Q: The target is thioredoxin from Annandia. Every structure and every binding outcome discussed here is computed by a model; none has been measured.

Target sequence: MSKKNKNIINVENDNIDIILKKSNKLILLDFWASWCNPCKIQLSIIEEIYIEYYKKIEIYKINIDYNKNTVLKYNIKSIPTIFFFKCKKLLYKTNGIKNKKDLCNLINKFSEF

Starting binder sequence: MKKYLRMIVEDYDGELTEVYLDLDNPESNEKGKHVSLIKDGEIYGYFFIKNIKKFKPLEIVEI

Modelled complex:
């Protein structure tokens, strides 16, 4: 497998809104923190998915300790939290670890729009 | 095994969440200002204490 696009982008300094404005692709946002072990499990799942889906979806990691205004704006109450966006519209929100099968089903569902 | 206080918490949107307060290691709760989300004996996330409007203690459990 090629190494390109294995590197999921860490968003810093509350810059996610700029990214959301520029993209018309399906976007997965993963809210996490370095002290959050369940978040590391979620990141591993997301990395597996990205290898398979990198042509259909953009994935960004949002560390809550470095994106505090973003956490407030989106009212993030728990981590890990995953958002799906397309065309600046929030399509789906989930809290806690979400398994690969369920995430892939959501990606397939939302990619057909 | 660790001791937790299982609770139902209501957030400021009125949503209810089952959370677990670590009783053996209270500094971990204080440091991150969070309580645990536990399912099938495993932590699957953390809920931030600042979002708790009301809470109802239910029972002490060992996990």

After the edit Y44→F, is binding to the target predicted to go down?

A: No, it is predicted to stay level, so the parent sequence is kept. Y44 is on the binder's fourth strand, where it lies against the target's G96 and I97 and its backbone hydrogen-bonds to I97's backbone. F44 keeps all of that. The only thing removed is a hydroxyl with no recorded partner, which probably explains the small effect.

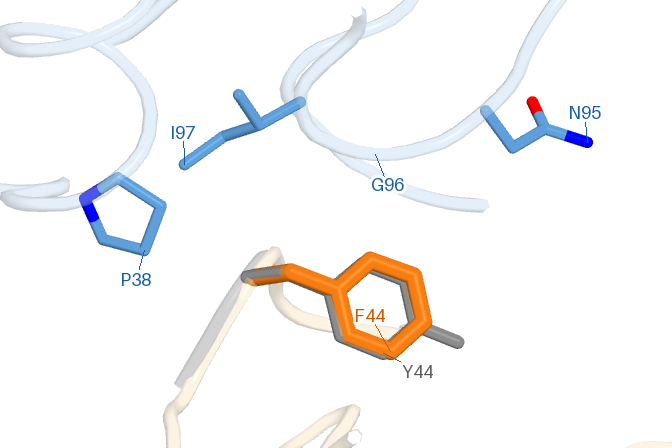
Y44→F beside the target's P38, N95, G96 and I97, with the old side chain in gray, the new one in orange and the target in blue. Here and below, any dashes link polar atoms that lie close in one sampled model; some don't hold up in repeat predictions, and the text doesn't count them.

Q: Is predicted binding gained or reduced with D13→Q?

A: Neither; it is modelled as about unchanged, and the parent sequence stays. D13, in a binder loop, hydrogen-bonds to the target's N75 and forms a salt bridge with its K77. Q13 has no charge, so the salt bridge goes, but it still hydrogen-bonds to N75 and adds a hydrogen bond to K77. One polar contact seems to stand in for the other.

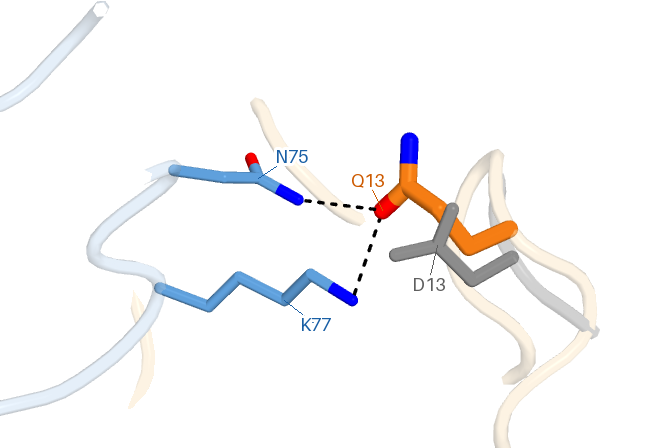
D13→Q beside the target's N75 and K77.

Q: Is the F47→D variant expected to bind the target worse?

A: Yes, far worse, and it is dropped. F47, on the fourth strand, lies against the target's K77 and S78. With D47 the model no longer settles on a reliable placement, so there are no new contacts to read. An acid near a lysine might sound attractive, but here losing the large nonpolar ring probably costs more than the charge could return.

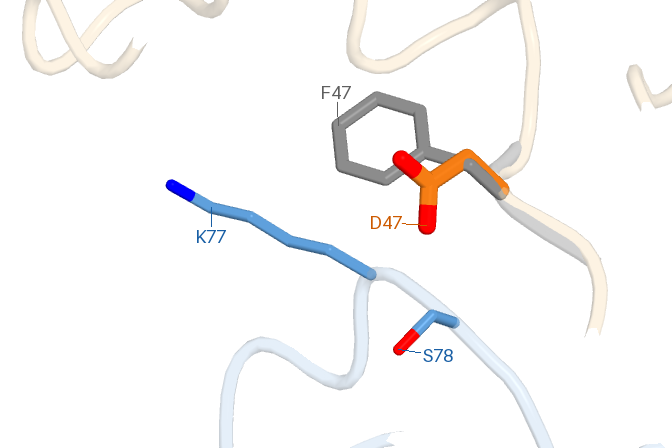
F47→D beside the target's K77 and S78.

Q: Does F47→Y weaken predicted binding?

A: No, binding looks unaffected in the model, and the parent sequence remains. Y47 still rests against the target's S78, though its contact with K77 is gone, and the binder's D13 loses its hydrogen bond to N75. Tyrosine keeps the aromatic ring, which may be why this edit is tolerated at a position where aspartate is not.

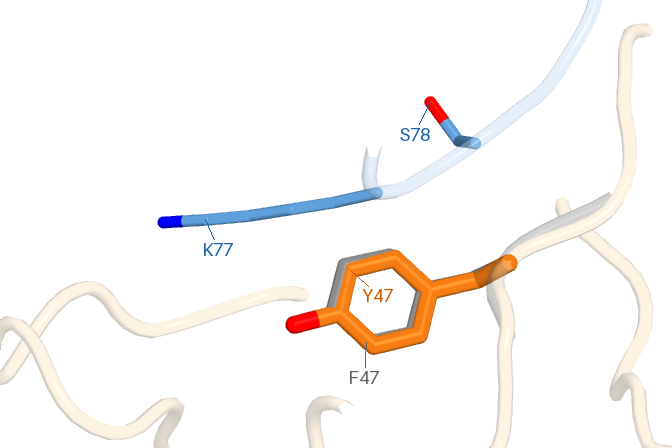
F47→Y beside the target's K77 and S78.

Q: Does the G32→I variant gain or lose predicted affinity compared with the parent sequence?

A: It gains affinity, by prediction, and becomes the new parent sequence. G32 sits in a loop and has no lasting contact with the target. I32 reaches the target's I64, and the neighboring K31 now lies against W35, while F47 loses its contact with K77. The likely benefit is a new nonpolar side chain meeting a nonpolar target residue.

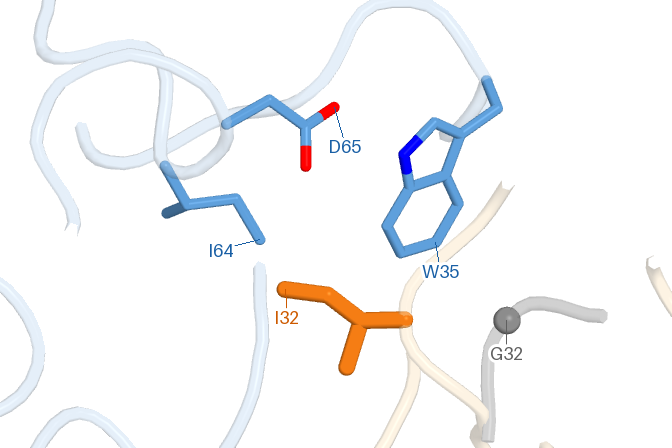
G32→I beside the target's W35, I64 and D65.

Q: After the paired edits D11→L/K31→Y, is predicted binding going down?

A: Yes, it goes down, and the parent sequence is kept. D11, on the first strand, rests against the target's K77 and forms a salt bridge with it; L11 has no lasting contact, and D13's salt bridge with K77 disappears too. In the loop, Y31 still lies against W35, as K31 did. The lost negative charge near K77 is a plausible cause, but the pair cannot show which edit does the harm.

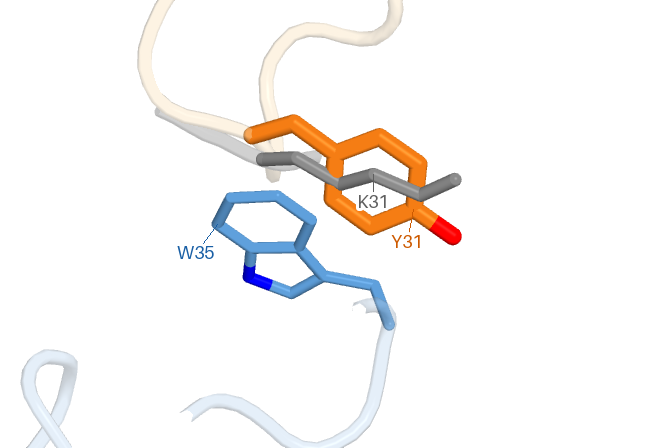
K31→Y, from the paired variant, beside the target's W35.

Q: Is predicted binding gained or reduced with Y46→W/N51→Y?

A: Reduced, so neither edit is carried forward. On the fourth strand, W46 keeps Y46's contacts with the target's W35, C36 and P38, along with the backbone hydrogen bond to I79. In a loop, Y51 stays against K77, as N51 did. Nearby, the binder's H34 loses W35, and I32 moves from I64 to W35. These shifts may matter, but the contacts neither settle the cause nor separate the two edits.

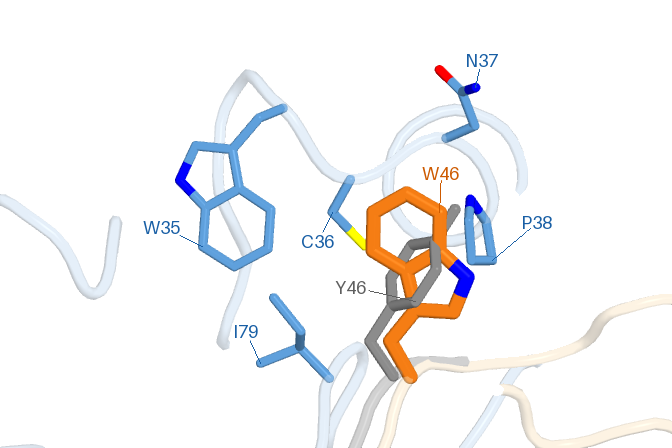
Y46→W, from the paired variant, beside the target's W35, C36, N37, P38 and I79.

Q: Is the L37→I/Y44→K variant expected to bind the target worse?

A: No, about equally, and the parent sequence stays. L37, on the third strand, only grazes the target's S78, and I37 does the same. K44 trades Y44's contact with G96 for one with I97 and keeps the backbone hydrogen bond there. That bond does not rely on the side chain's identity, which may help position 44 accept such different residues.

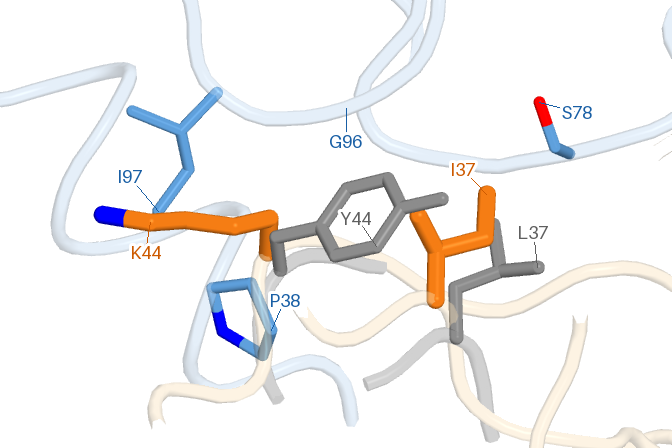
L37→I/Y44→K beside the target's P38, S78, G96 and I97.

Q: Does F48→Y weaken predicted binding?

A: Yes, severely, and the variant is rejected. F48, on the fourth strand, lies against the target's I64, I76, K77, S78 and I79. Y48 keeps only the backbone hydrogen bond to K77; every side-chain contact is gone. The binder's K31 and I32 also let go of W35 and I64. The likely problem is tyrosine's polar hydroxyl among so many nonpolar neighbors.

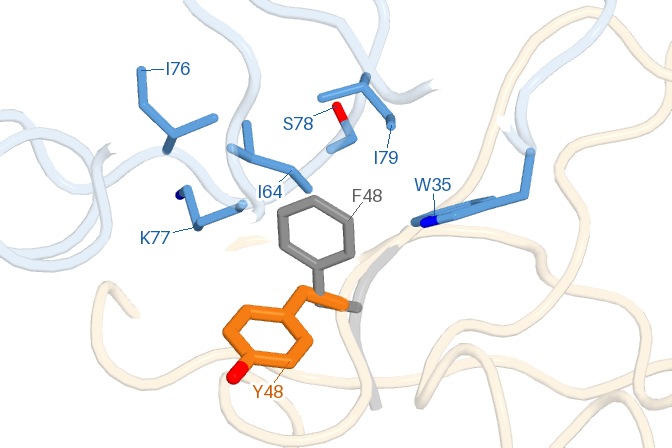
F48→Y beside the target's W35, I64, I76, K77, S78 and I79.

Q: Does H34→K gain or lose predicted affinity compared with the parent sequence?

A: Neither; affinity is modelled as conserved, and the parent sequence does not change. H34 is on the third strand, against the target's W35, and K34 keeps that contact. Around it, K31 leaves W35 while I32 moves onto it from I64. Lysine's long chain can apparently cover the tryptophan about as well as histidine's ring.

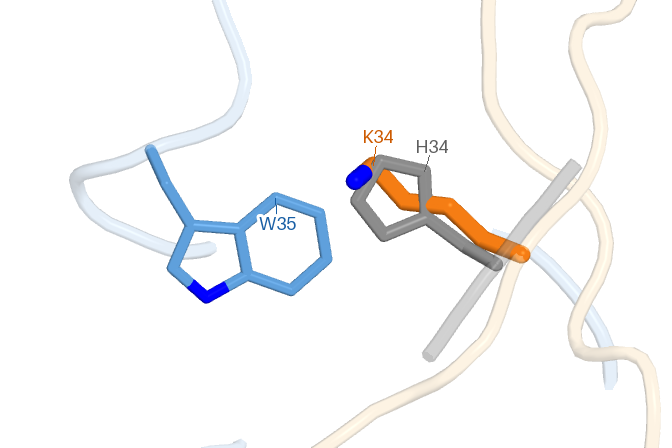
H34→K beside the target's W35.

Q: After D11→V, is predicted binding going down?

A: Yes, it falls a long way, and the parent sequence is kept. V11 only brushes the target's K77 and N95, and the salt bridges from both D11 and D13 to K77 are lost. The binder's Y12 picks up K93 and N95, without rescuing the prediction. With D11 edited alone, the result supports the idea that an acid is needed here to answer the lysine's positive charge.

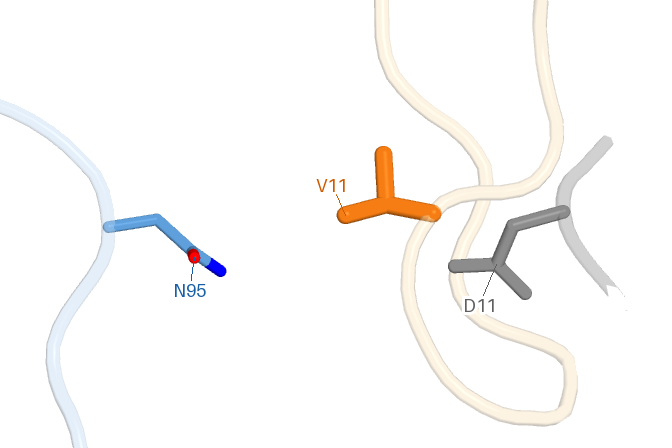
D11→V beside the target's N95, with the old binder laid onto the new pose.

Q: Is predicted binding gained or reduced with D11→E/F47→M?

A: Reduced, so the parent sequence stands. E11 is still an acid, but it merely grazes the target's K77 and no longer forms a salt bridge with it. M47 has the same light contact with K77 and S78 that F47 has in this parent. I32 also loses I64. Glutamate's extra length may place its charge less well, though the variant does not separate that from the loss of the aromatic ring.

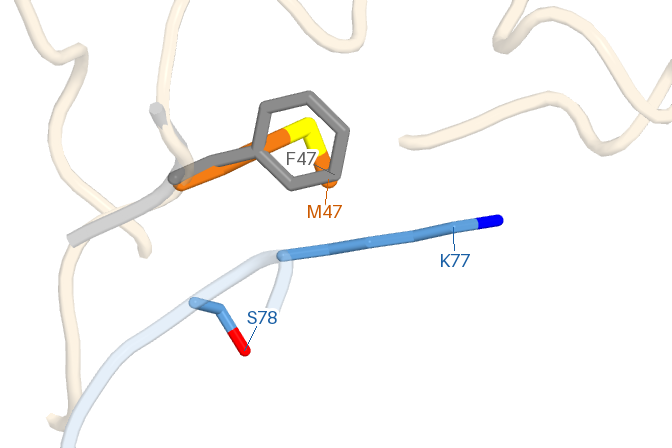
F47→M, from the paired variant, beside the target's K77 and S78.

Q: Is the G45→V variant expected to bind the target worse?

A: Yes, far worse, and it is set aside. G45, on the fourth strand, sits lightly by the target's P38, I79 and P80. With V45, the model gives no placement it can trust, so the new contacts are unknown. Glycine has no side chain, and the likeliest explanation is that there is little room for one here.

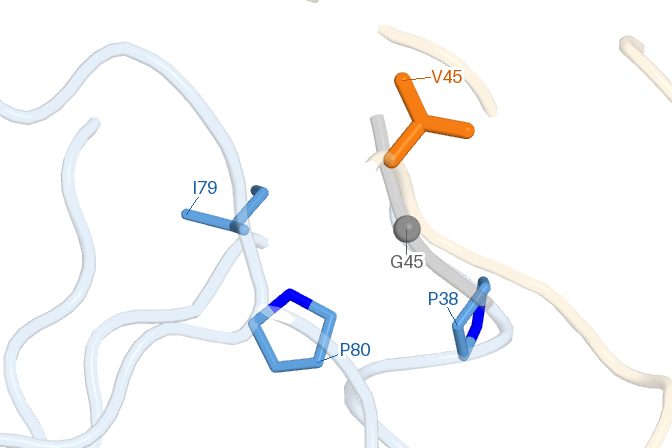
G45→V beside the target's P38, I79 and P80.

Q: Does Y44→M weaken predicted binding?

A: No, it strengthens it, and this variant becomes the new parent sequence. M44 keeps the backbone hydrogen bond to the target's I97 and rests against I97 instead of G96. I32 gains W35, while I43 loses P38. A nonpolar chain suits isoleucine, but K44 made the same direct contacts without a gain, so contacts explain this only in part.

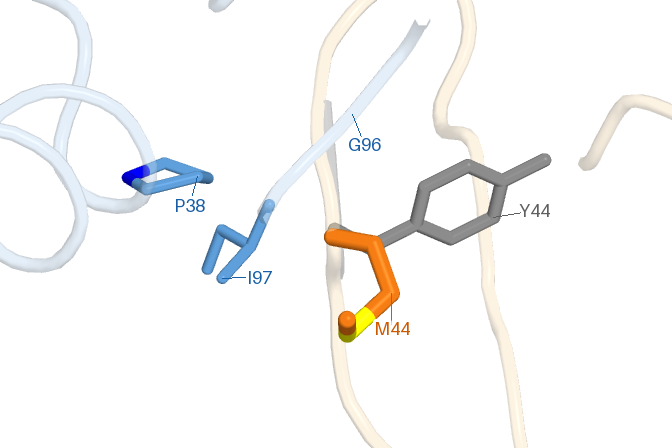
Y44→M beside the target's P38, G96 and I97.

Q: Does K31→F/H34→P gain or lose predicted affinity compared with the parent sequence?

A: It loses a great deal of affinity in the model, and the parent sequence is kept. Neither K31 nor F31 has a lasting target contact in this comparison. H34 rests against the target's W35, whereas P34 only skims it. Proline also lacks the backbone hydrogen that strands use for pairing, so it is the likelier culprit, but the two edits were not tested apart.

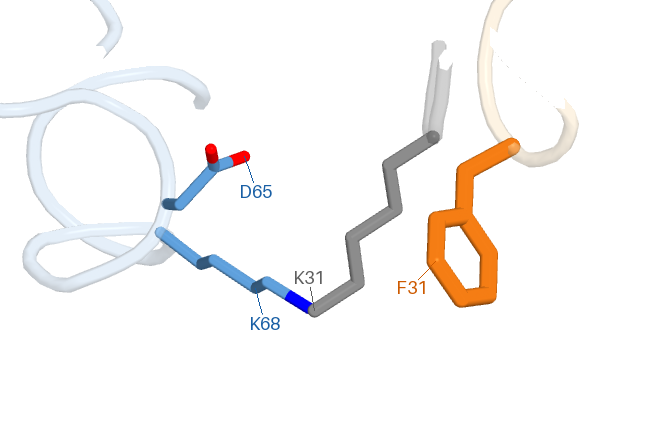
K31→F, from the paired variant, beside the target's D65 and K68.

Q: After E30→I, is predicted binding going down?

A: Yes, it goes down, and the edit is not kept. Position 30 is in a loop, and neither E30 nor I30 has a lasting contact with the target. The one recorded change is indirect: the binder's I32 loses W35. That may contribute, but the contacts do not really explain the drop.

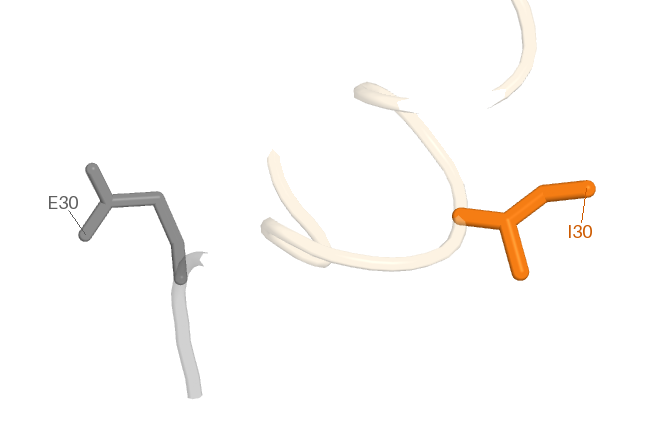
E30→I, with the old binder laid onto the new pose and no target residue close enough to be drawn.

Q: Is predicted binding gained or reduced with H34→K, now that the parent sequence carries I32 and M44?

A: Neither; it is again predicted to be about the same, so H34 stays. K34 lies against the target's W35 just as H34 does, and no other contact changes. Both side chains seem able to cover the tryptophan.

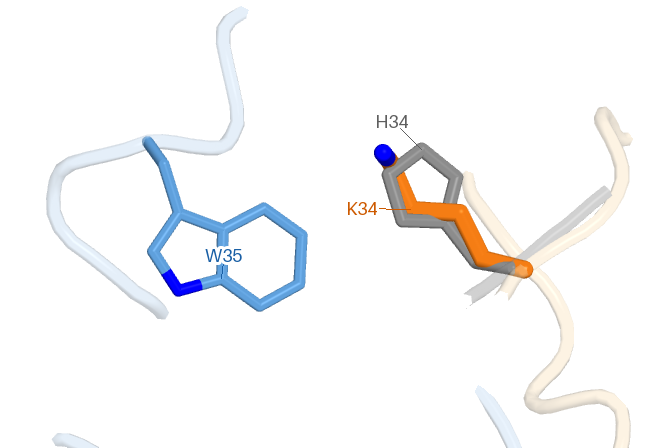
H34→K, in the parent carrying M44, beside the target's W35.

Q: Is the I43→M variant expected to bind the target worse?

A: No, about equally, and the parent sequence remains. I43, on the fourth strand, only glances against the target's P38 and I97. M43 makes a firmer contact with P38, yet the prediction does not move. Swapping one nonpolar side chain for another appears to matter little here.

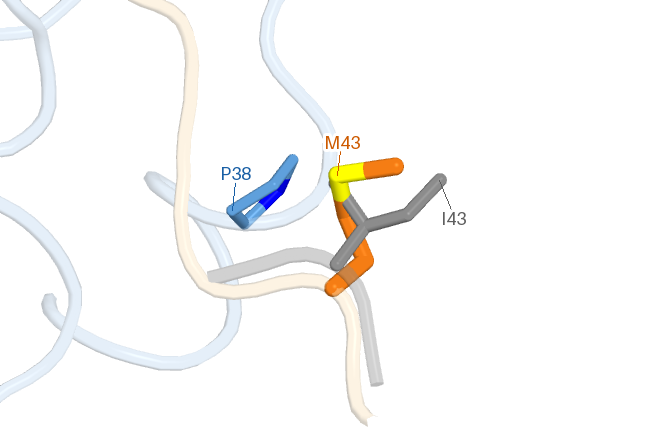
I43→M beside the target's P38.

Q: Does P26→L/N51→H weaken predicted binding?

A: No, it strengthens it, and the variant becomes the new parent sequence. Both P26 and L26 sit in a loop without lasting target contact. H51 stays against the target's K77, as N51 did, and its side chain adds a hydrogen bond to I76's backbone. F48 gains W35 but loses I76, and I32 loses W35. The new hydrogen bond is a plausible source of the gain, though L26 could also contribute.

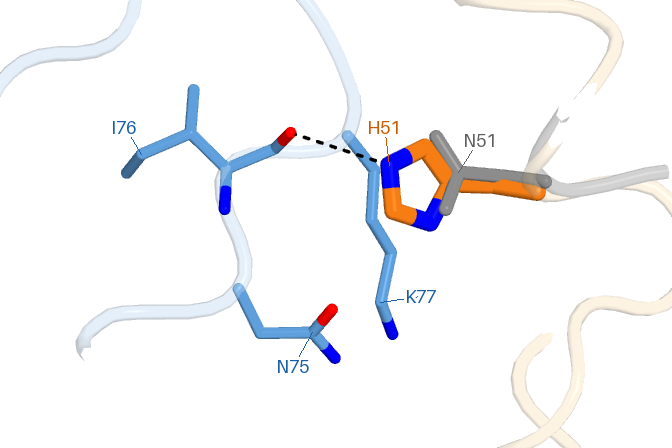
N51→H, from the paired variant, beside the target's N75, I76 and K77.

Q: Which sequence is the overall best, and what separates it from the start?

A: It is this last variant, which carries G32→I, Y44→M, P26→L and N51→H. It is predicted to bind far better than the starting binder, and the model is confident in its interface.

Final binder sequence: MKKYLRMIVEDYDGELTEVYLDLDNLESNEKIKHVSLIKDGEIMGYFFIKHIKKFKPLEIVEI

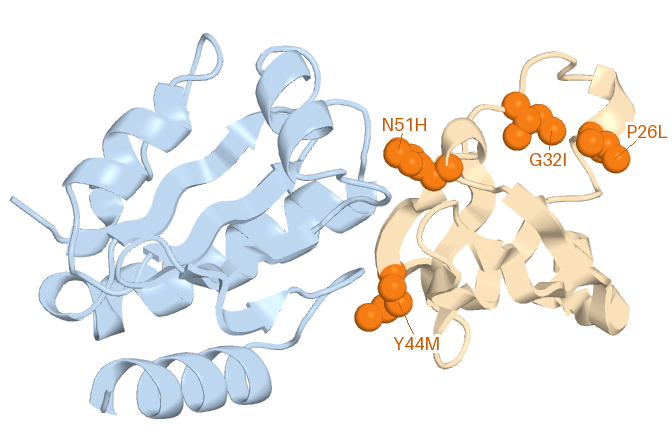
The whole final complex, with the target in pale blue, the binder in pale orange and the side chains that differ from the start as orange spheres.

Q: What do the predictions say this target wants from a binder?

A: They favor a nonpolar center with acids beside it. Position 48 should be phenylalanine, set among the target's W35, I64 and I79; even tyrosine fails there. Position 47 favors an aromatic ring: phenylalanine and tyrosine rank alike, while aspartate fails badly.

Near the target's K77, keep aspartate at 11, since valine alone is very costly. Leucine and glutamate also came with losses, but alongside other edits. Position 13 only needs to be polar, as far as aspartate and glutamine show.

Against the target's W35, position 34 accepts histidine or lysine; proline is best avoided, though it was tried only with another edit. Isoleucine is favored over glycine at 32, and methionine at 44, where phenylalanine, tyrosine and lysine rank level with one another. Histidine at 51 looks promising, with its credit shared with leucine at 26.

Avoid bulk at 45, where glycine is favored, and keep the glutamate at 30 even though it has no lasting target contact. Tyrosine at 46 is the safer choice, since tryptophan was tried only in a losing pair.